Designing a minibinder against a Hyphomicrobiales nuclease

The target is a nuclease from Hyphomicrobiales, or possibly one domain of it: MGKRGALWSRLAICAIGSALSVFSGCGDATAQGLPEAVIGKAQVYDGVTFDLLQDTGSYRTLTRIRLETVVSCELRQKARHADVDWPCGAVATAWLTSRTLSEDVQCRPTRLLSGGGYRAQCYVSGTDLAAAGLSQGMYVIDSRQHEYLLPGYAELEATAKAIGAGLWSSEFMTPTDWRRAHGTYNPLAPQRW

The starting minibinder is: MTKKEIIEKKIKKIKKEIKKYKNPEKAKELRKEMIKLISNSDLTDKELAELGAAIYEEIKKVL

Here is the predicted structure of the unmutated complex.
Amino acid sequence: MGKRGALWSRLAICAIGSALSVFSGCGDATAQGLPEAVIGKAQVYDGVTFDLLQDTGSYRTLTRIRLETVVSCELRQKARHADVDWPCGAVATAWLTSRTLSEDVQCRPTRLLSGGGYRAQCYVSGTDLAAAGLSQGMYVIDSRQHEYLLPGYAELEATAKAIGAGLWSSEFMTPTDWRRAHGTYNPLAPQRW
Amino acid sequence: MTKKEIIEKKIKKIKKEIKKYKNPEKAKELRKEMIKLISNSDLTDKELAELGAAIYEEIKKVL
Repeated sequence: MGKRGALWSRLAICAIGSALSVFSGCGDATAQGLPEAVIGKAQVYDGVTFDLLQDTGSYRTLTRIRLETVVSCELRQKARHADVDWPCGAVATAWLTSRTLSEDVQCRPTRLLSGGGYRAQCYVSGTDLAAAGLSQGMYVIDSRQHEYLLPGYAELEATAKAIGAGLWSSEFMTPTDWRRAHGTYNPLAPQRW
Repeated sequence: MTKKEIIEKKIKKIKKEIKKYKNPEKAKELRKEMIKLISNSDLTDKELAELGAAIYEEIKKVL
């Protein structure tokens, strides 16, 4: 058990009886030089990507966020339910928009993005957005990112699959495979967003 | 009129028909028509996302 793992286990156990162990000194942020939190209103681009508009008192900034480990259908991607092809990308985008509209979105960065911004675990009113999306079949776990998988996400996806939620009601190409098949042939029209 | 505006008009008309007929099987068929309007259209990514949001609740009723 690593020092971080021991600390988290002890924090979970101690959360009831001691406040000194619950400070946000989790090593995740300090290990990567990441801020502990980024909070703002979301400007959604797709099912897993948004900018957080932050008001720092002096000026406004936009920080690009991609939800950690999950993917949604790409905007142009469709899934098939019985005799209906439905726009699963547009649906995932709408789902995230509805969850974040007029809400403060609190993100805990987990990694830097190469173009600026962060991969992050994000919350609205205490609800983990990626967890909620997994539970409702709006997201699937990105098989290429499994080493960054957050606790509980695999079980949430498995449950959604078992009950046929969202995408799991349908036949679909995994979003990662779909992007590989279609993203290489410039699906990026000049004004993607 | 833009493609988006034409589709929005068609969507409003279909929603009106769903309320008028009060028939579950007809409502399902009309919702599928609504989905096809945005799925098969030549829309920008922004327009597709906006129209998807506008009919999201109807899409859920088909799934």

All structures and binding outcomes here are predicted from computer-generated interfaces, not measured.

Problem: Is the binder's Lys32→Met variant a predicted improvement or regression over the starting design, our first incumbent?

Solution: A regression. Lys32, in the binder's second helix, forms a salt bridge with the target's Asp83 and rests against its Val84. Methionine keeps the length but drops the charge, which probably explains why the variant finds no reliable pose.

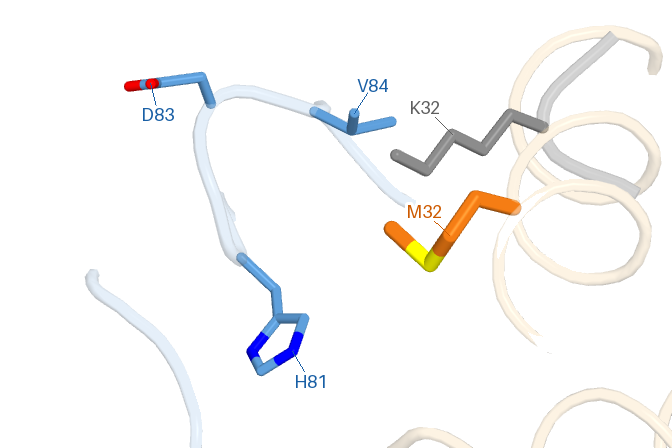
Lys32→Met near the target's His81, Asp83 and Val84, with the old side chain gray, the new one orange and target residues blue. In every panel, a dashed line is a polar contact in that particular model; a bond that most other predictions lack is treated as absent in the text.

Problem: How does Asp45→Tyr affect the modelled bound state?

Solution: It is destabilised. Asp45, in the binder's third helix, touches the target's Leu75 and pairs with its Arg76. A bulky, neutral tyrosine cannot form that salt bridge, and the variant's placement is uncertain.

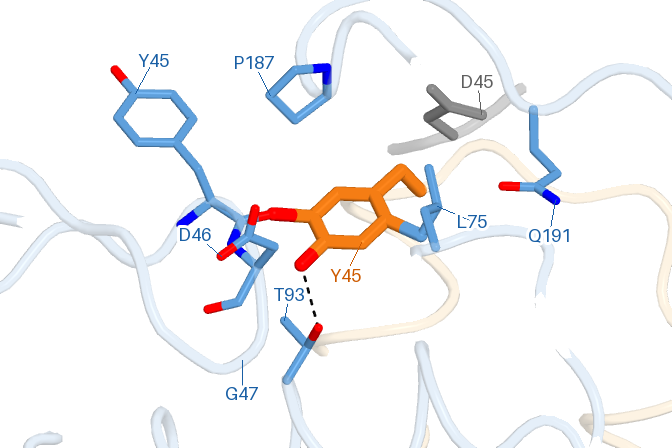
The binder's Asp45→Tyr with target residues including Asp46, Leu75 and Thr93.

Problem: Does Asp45→Arg weaken the predicted interaction?

Solution: Yes, it weakens it. The binder now offers a positive charge where the target's Arg76 had a negative partner, and no dependable pose emerges. Losing the salt bridge is the likely cost shared with tyrosine.

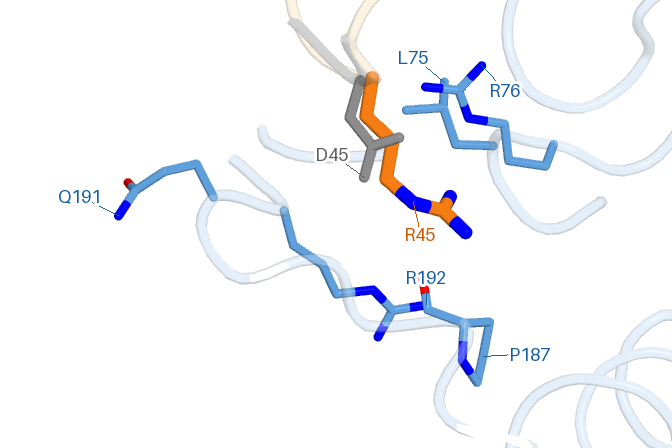
Asp45→Arg overlaid on the earlier pose, near the target's Leu75, Arg76 and Arg192.

Problem: Is predicted binding preserved, improved or reduced following Ile38→Thr?

Solution: Greatly reduced, with no settled pose. The binder's Ile38, in the second helix, only grazes the target's Pro87, so its contacts do not explain the size of the loss. A smaller, polar threonine may support the binder's own fold less well.

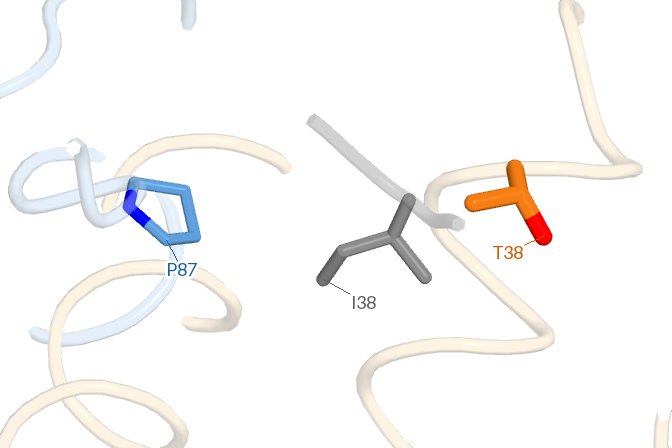
Ile38→Thr overlaid on the earlier pose, beside the target's Pro87.

Problem: Is the variant with Lys32→Arg, Asp45→Glu and Leu63→Ser expected to bind worse than the incumbent?

Solution: Yes, far worse, and it cannot be placed reliably. Both salt-bridging residues keep their charge but change their reach. Serine replaces the binder's terminal leucine, which lies against the target's His81 and Trp86. Altered geometry or lost hydrophobic contact could be responsible.

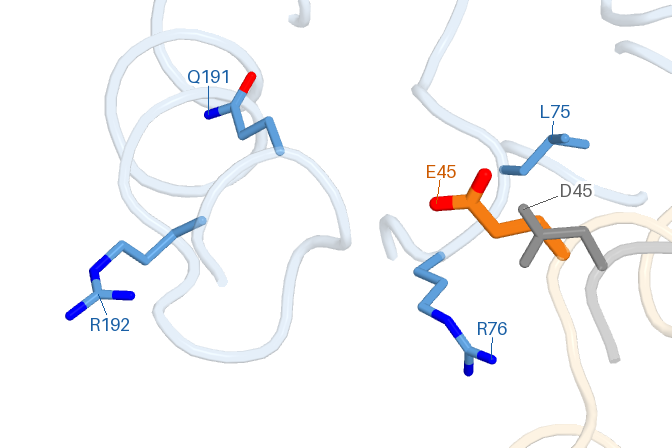
Asp45→Glu near the target's Leu75, Arg76, Gln191 and Arg192.

Problem: Do Ile35→Lys, Ser39→Pro and Tyr56→Phe together reduce the binder's predicted affinity?

Solution: Yes, sharply, leaving no trustworthy pose. In the second helix, lysine brings charge to a hydrophobic contact with the target's Val84 and Trp86, while proline may distort the backbone that hydrogen-bonds to its Lys78. In the third, phenylalanine removes the hydroxyl from a ring lying on the target's Val91, Ala94 and Trp95. Their effects cannot be separated.

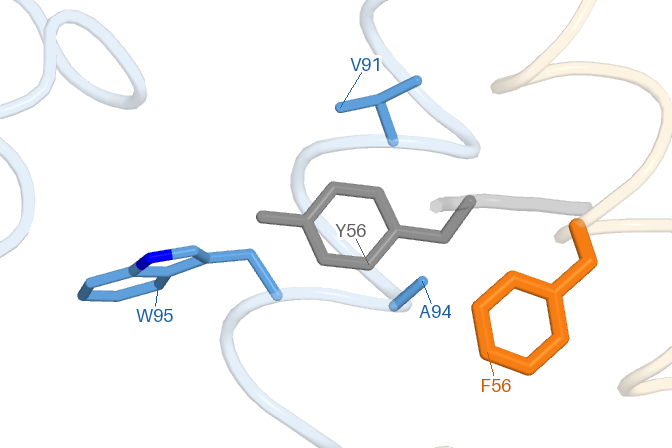
Tyr56→Phe beside the target's Val91, Ala94 and Trp95.

Problem: In predicted binding, is Leu48→Ala an improvement or a regression over the incumbent?

Solution: A large regression. The binder's Leu48 reaches from the third helix to the target's Leu75, Arg76 and Ala90. Alanine is probably too short to fill that space, and the model finds no convincing placement.

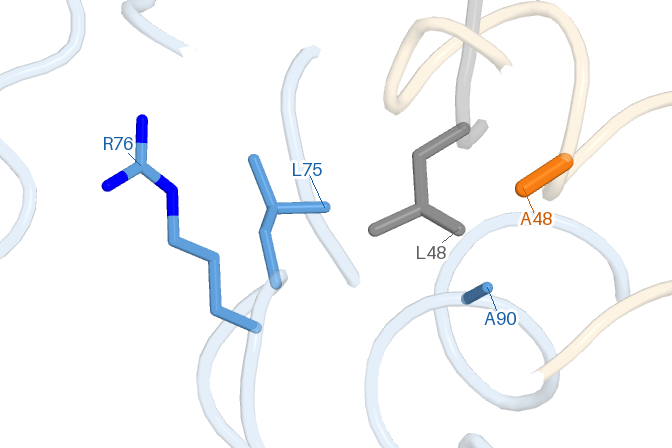
Leu48→Ala near the target's Leu75, Arg76 and Ala90.

Problem: What do Ile38→Phe, Thr44→Ile and Ile59→Thr do to the computed bound state?

Solution: They destabilise it, and the pose becomes uncertain. The binder's Ile38 and its loop residue Thr44 merely brush the target's Pro87 and Arg76, respectively, whereas Ile59 in the third helix sits against Pro87 and Val91. Making that last contact polar could hurt, but so could either larger side chain.

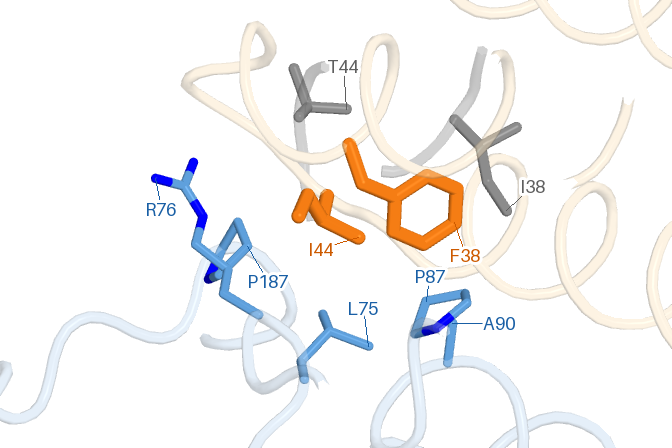
Thr44→Ile and Ile38→Phe with target residues including Arg76, Pro87 and Ala90.

Problem: Does Gly52→Ala weaken the modelled interaction?

Solution: No, the interaction tightens. Glycine in the binder's third helix hardly reaches the target's Ala90 and Ala94, while alanine nestles against Ala90 and Val91. Its methyl group probably fills a small hydrophobic gap, and alanine also generally suits helices better. This variant becomes the incumbent.

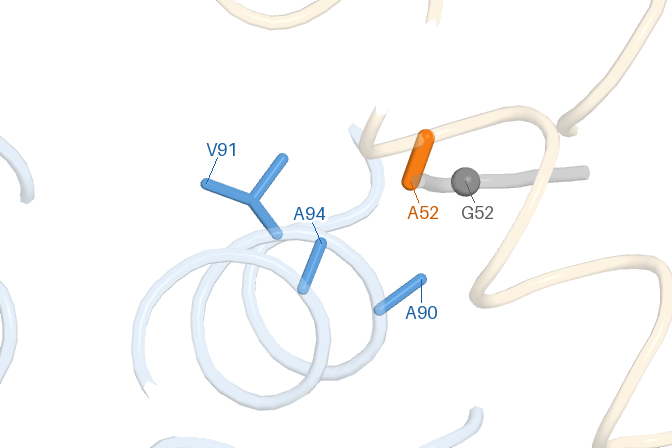
Gly52→Ala facing the target's Ala90, Val91 and Ala94.

Problem: Following Asp45→Glu, Leu48→Trp and Tyr56→His, is predicted binding preserved, improved or reduced?

Solution: Much reduced, with no reliable pose. Glutamate lengthens the partner of the target's Arg76, and tryptophan may crowd the space by its Arg76 and Ala90. Histidine offers a smaller, more polar ring where the incumbent's Tyr56 meets the target's Val91, Trp95 and Met138. No single substitution can be blamed.

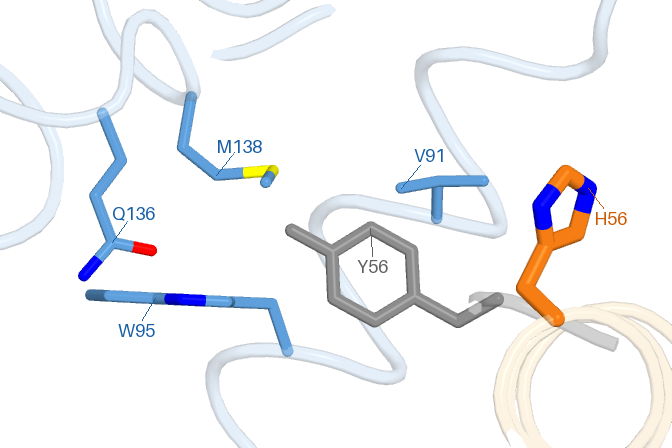
Tyr56→His overlaid on the earlier pose, near the target's Val91, Trp95, Gln136 and Met138.

Problem: Is the Ser39→Arg variant predicted to bind worse than the incumbent?

Solution: Yes, far worse, and its placement is unresolved. The binder's Ser39 makes a backbone hydrogen bond to the target's Lys78. Arginine could make that bond in principle, so its bulk, or its positive charge near the lysine, is the likelier obstacle.

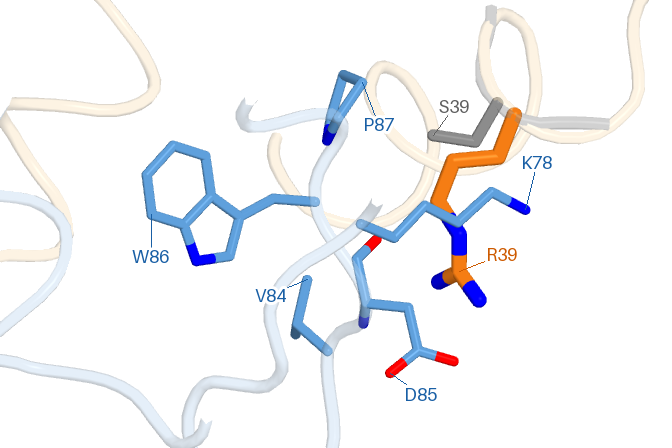
Ser39→Arg overlaid on the earlier pose, near the target's Lys78, Asp85, Trp86 and Pro87.

Problem: Do Ser39→Ala, Ser41→Ala and Ala53→Leu reduce the expected affinity?

Solution: No, they raise it. Ala39 retains the backbone bond to the target's Lys78, so the serine hydroxyl appears dispensable. Position 41, in a binder loop, has no consistent target contact before or after. Leu53, in the third helix, meets the target's Ala94 as alanine did, but with a larger hydrophobic side chain. Elsewhere, the binder's Ile59 gains contact with the target's Val91, while Ala49 eases away from Thr93. The credit cannot be divided, and all three substitutions enter the incumbent.

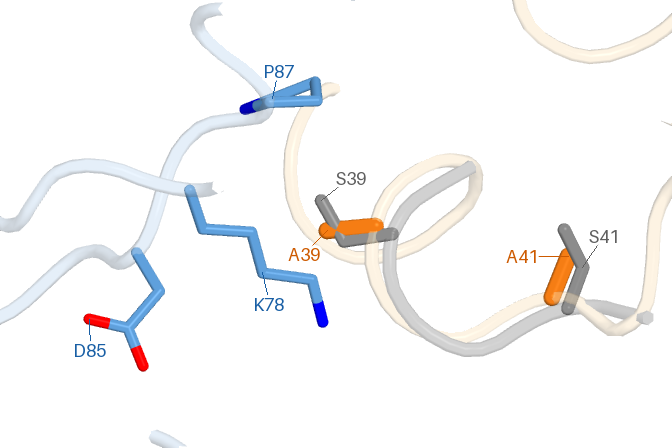
Ser39→Ala and Ser41→Ala with the target's Lys78, Asp85 and Pro87.

Problem: Is Ala49→Val a modelled improvement or regression in binding?

Solution: An improvement. The binder's Ala49, in the third helix, only skims the target's Thr93 and Ala94, but valine sits firmly against both. The target's Val91 also gains contact with the binder's Ala52 while losing it with Ile59. A modestly larger hydrophobic group seems to fit this helical surface better, and Val49 is carried forward.

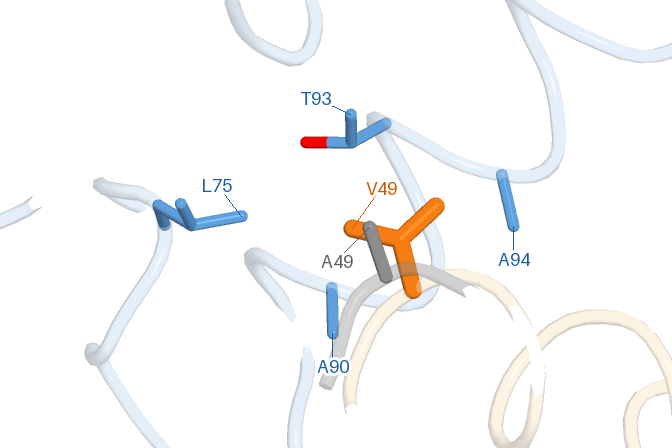
Ala49→Val near the target's Leu75, Ala90, Thr93 and Ala94.

Problem: How would you characterise the impact of Ile35→Tyr on the predicted bound state?

Solution: It is strongly destabilised. Tyrosine keeps isoleucine's contacts with the target's Val84 and Trp86 and adds Pro87, while the binder's Ile59 regains Val91. However, Lys32 loses its salt bridge to the target's Asp83, Val49 leaves Ala94 and Ala52 leaves Val91. The larger ring appears to nudge the binder out of a better fit.

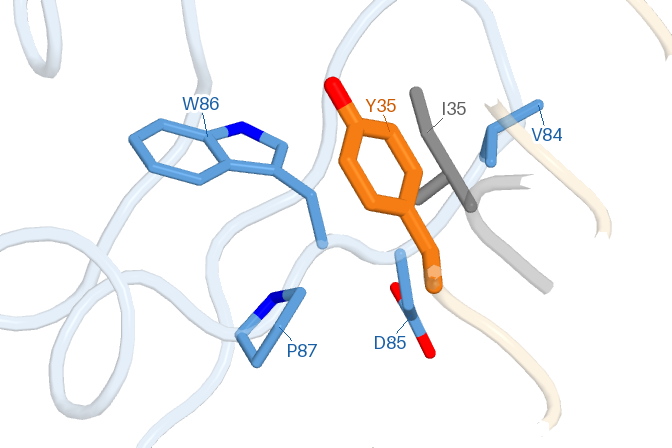
Ile35→Tyr near the target's Val84, Asp85, Trp86 and Pro87.

Problem: Does Ile35→Tyr combined with Thr44→Ser and Ala54→Gln weaken the computed interaction?

Solution: Yes, it weakens it. Tyr35 now lies on the target's Pro87 and Val91 instead of Val84 and Trp86. The binder's Lys36 picks up Val84, and its Ala39 picks up Trp86 and Pro87, but the salt bridge and the Val49 and Ala52 contacts are lost as before. Ser44 still only brushes the target's Arg76, and position 54 in the third helix stays clear of the target. The repeated losses point to the tyrosine.

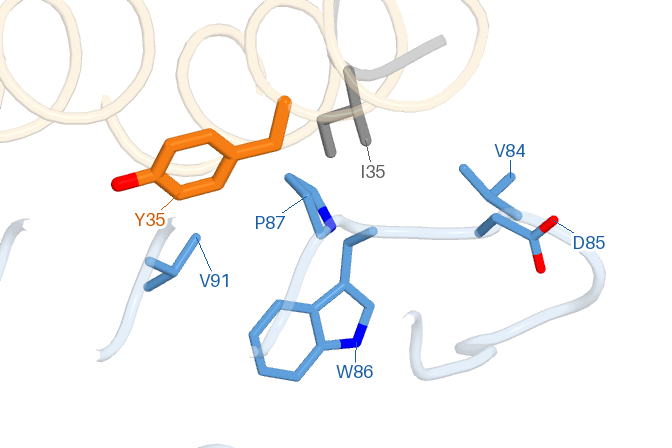
Ile35→Tyr near the target's Val84, Trp86, Pro87 and Val91.

Problem: Is expected binding preserved, improved or reduced following Leu30→Tyr?

Solution: Preserved. Neither side chain at this position in the binder's second helix makes lasting contact with the target, which probably explains the tolerance. The incumbent keeps Leu30.

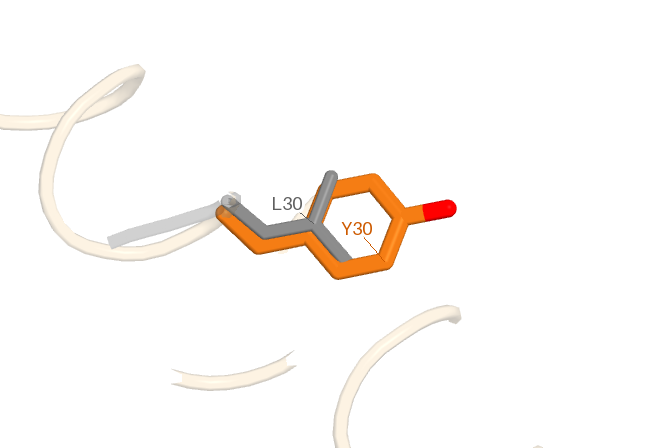
Leu30→Tyr, with no target residue close enough to be drawn.

Problem: Is the Thr44→His variant worse at binding than the incumbent in the model?

Solution: Yes, far worse, with no dependable pose. The binder's Thr44 has only a glancing contact with the target's Arg76, which does not explain the loss. Histidine might disturb the loop leading into the third helix.

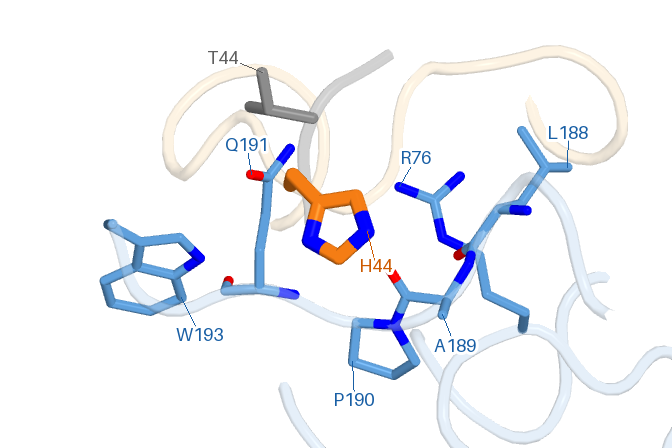
Thr44→His overlaid on the earlier pose, with target residues including Arg76, Gln191 and Trp193.

The best design overall carries Ser39→Ala, Ser41→Ala, Ala49→Val, Gly52→Ala and Ala53→Leu. It is predicted to bind far better than the start, and its interface is modelled with confidence.

Its sequence is: MTKKEIIEKKIKKIKKEIKKYKNPEKAKELRKEMIKLIANADLTDKELVELALAIYEEIKKVL

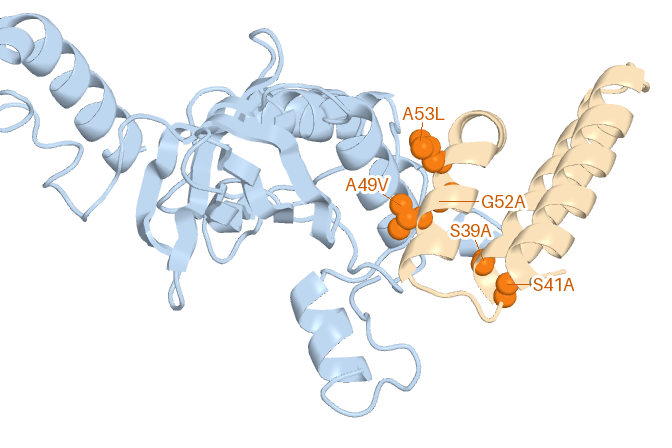
The final complex, with the target pale blue, the binder pale orange and side chains that differ from the start as orange spheres.

The predictions favor a close hydrophobic fit along the target helix spanning Ala90 to Trp95. On the binder, that means leucine at 48, a compact valine at 49 and alanine at 52, accompanied by Leu53 and an aromatic Tyr56 that also reaches the target's Met138. The binder's Ile35, Ile38 and Leu63 cover the neighboring patch formed by His81, Val84, Trp86 and Pro87.

The favored polar anchors are a positive Lys32 opposite the target's Asp83 and a negative Asp45 opposite its Arg76. The binder's Leu43 also makes a backbone hydrogen bond to Arg76, while a small residue at 39 and Asn40 hydrogen-bond to the target's Lys78.

The predictions disfavor breaking either salt bridge, trimming Leu48 to alanine, or introducing tyrosine at 35 or arginine at 39. They also warn against threonine at 38 and histidine at 44, even though the original residues there make only light contact with the target.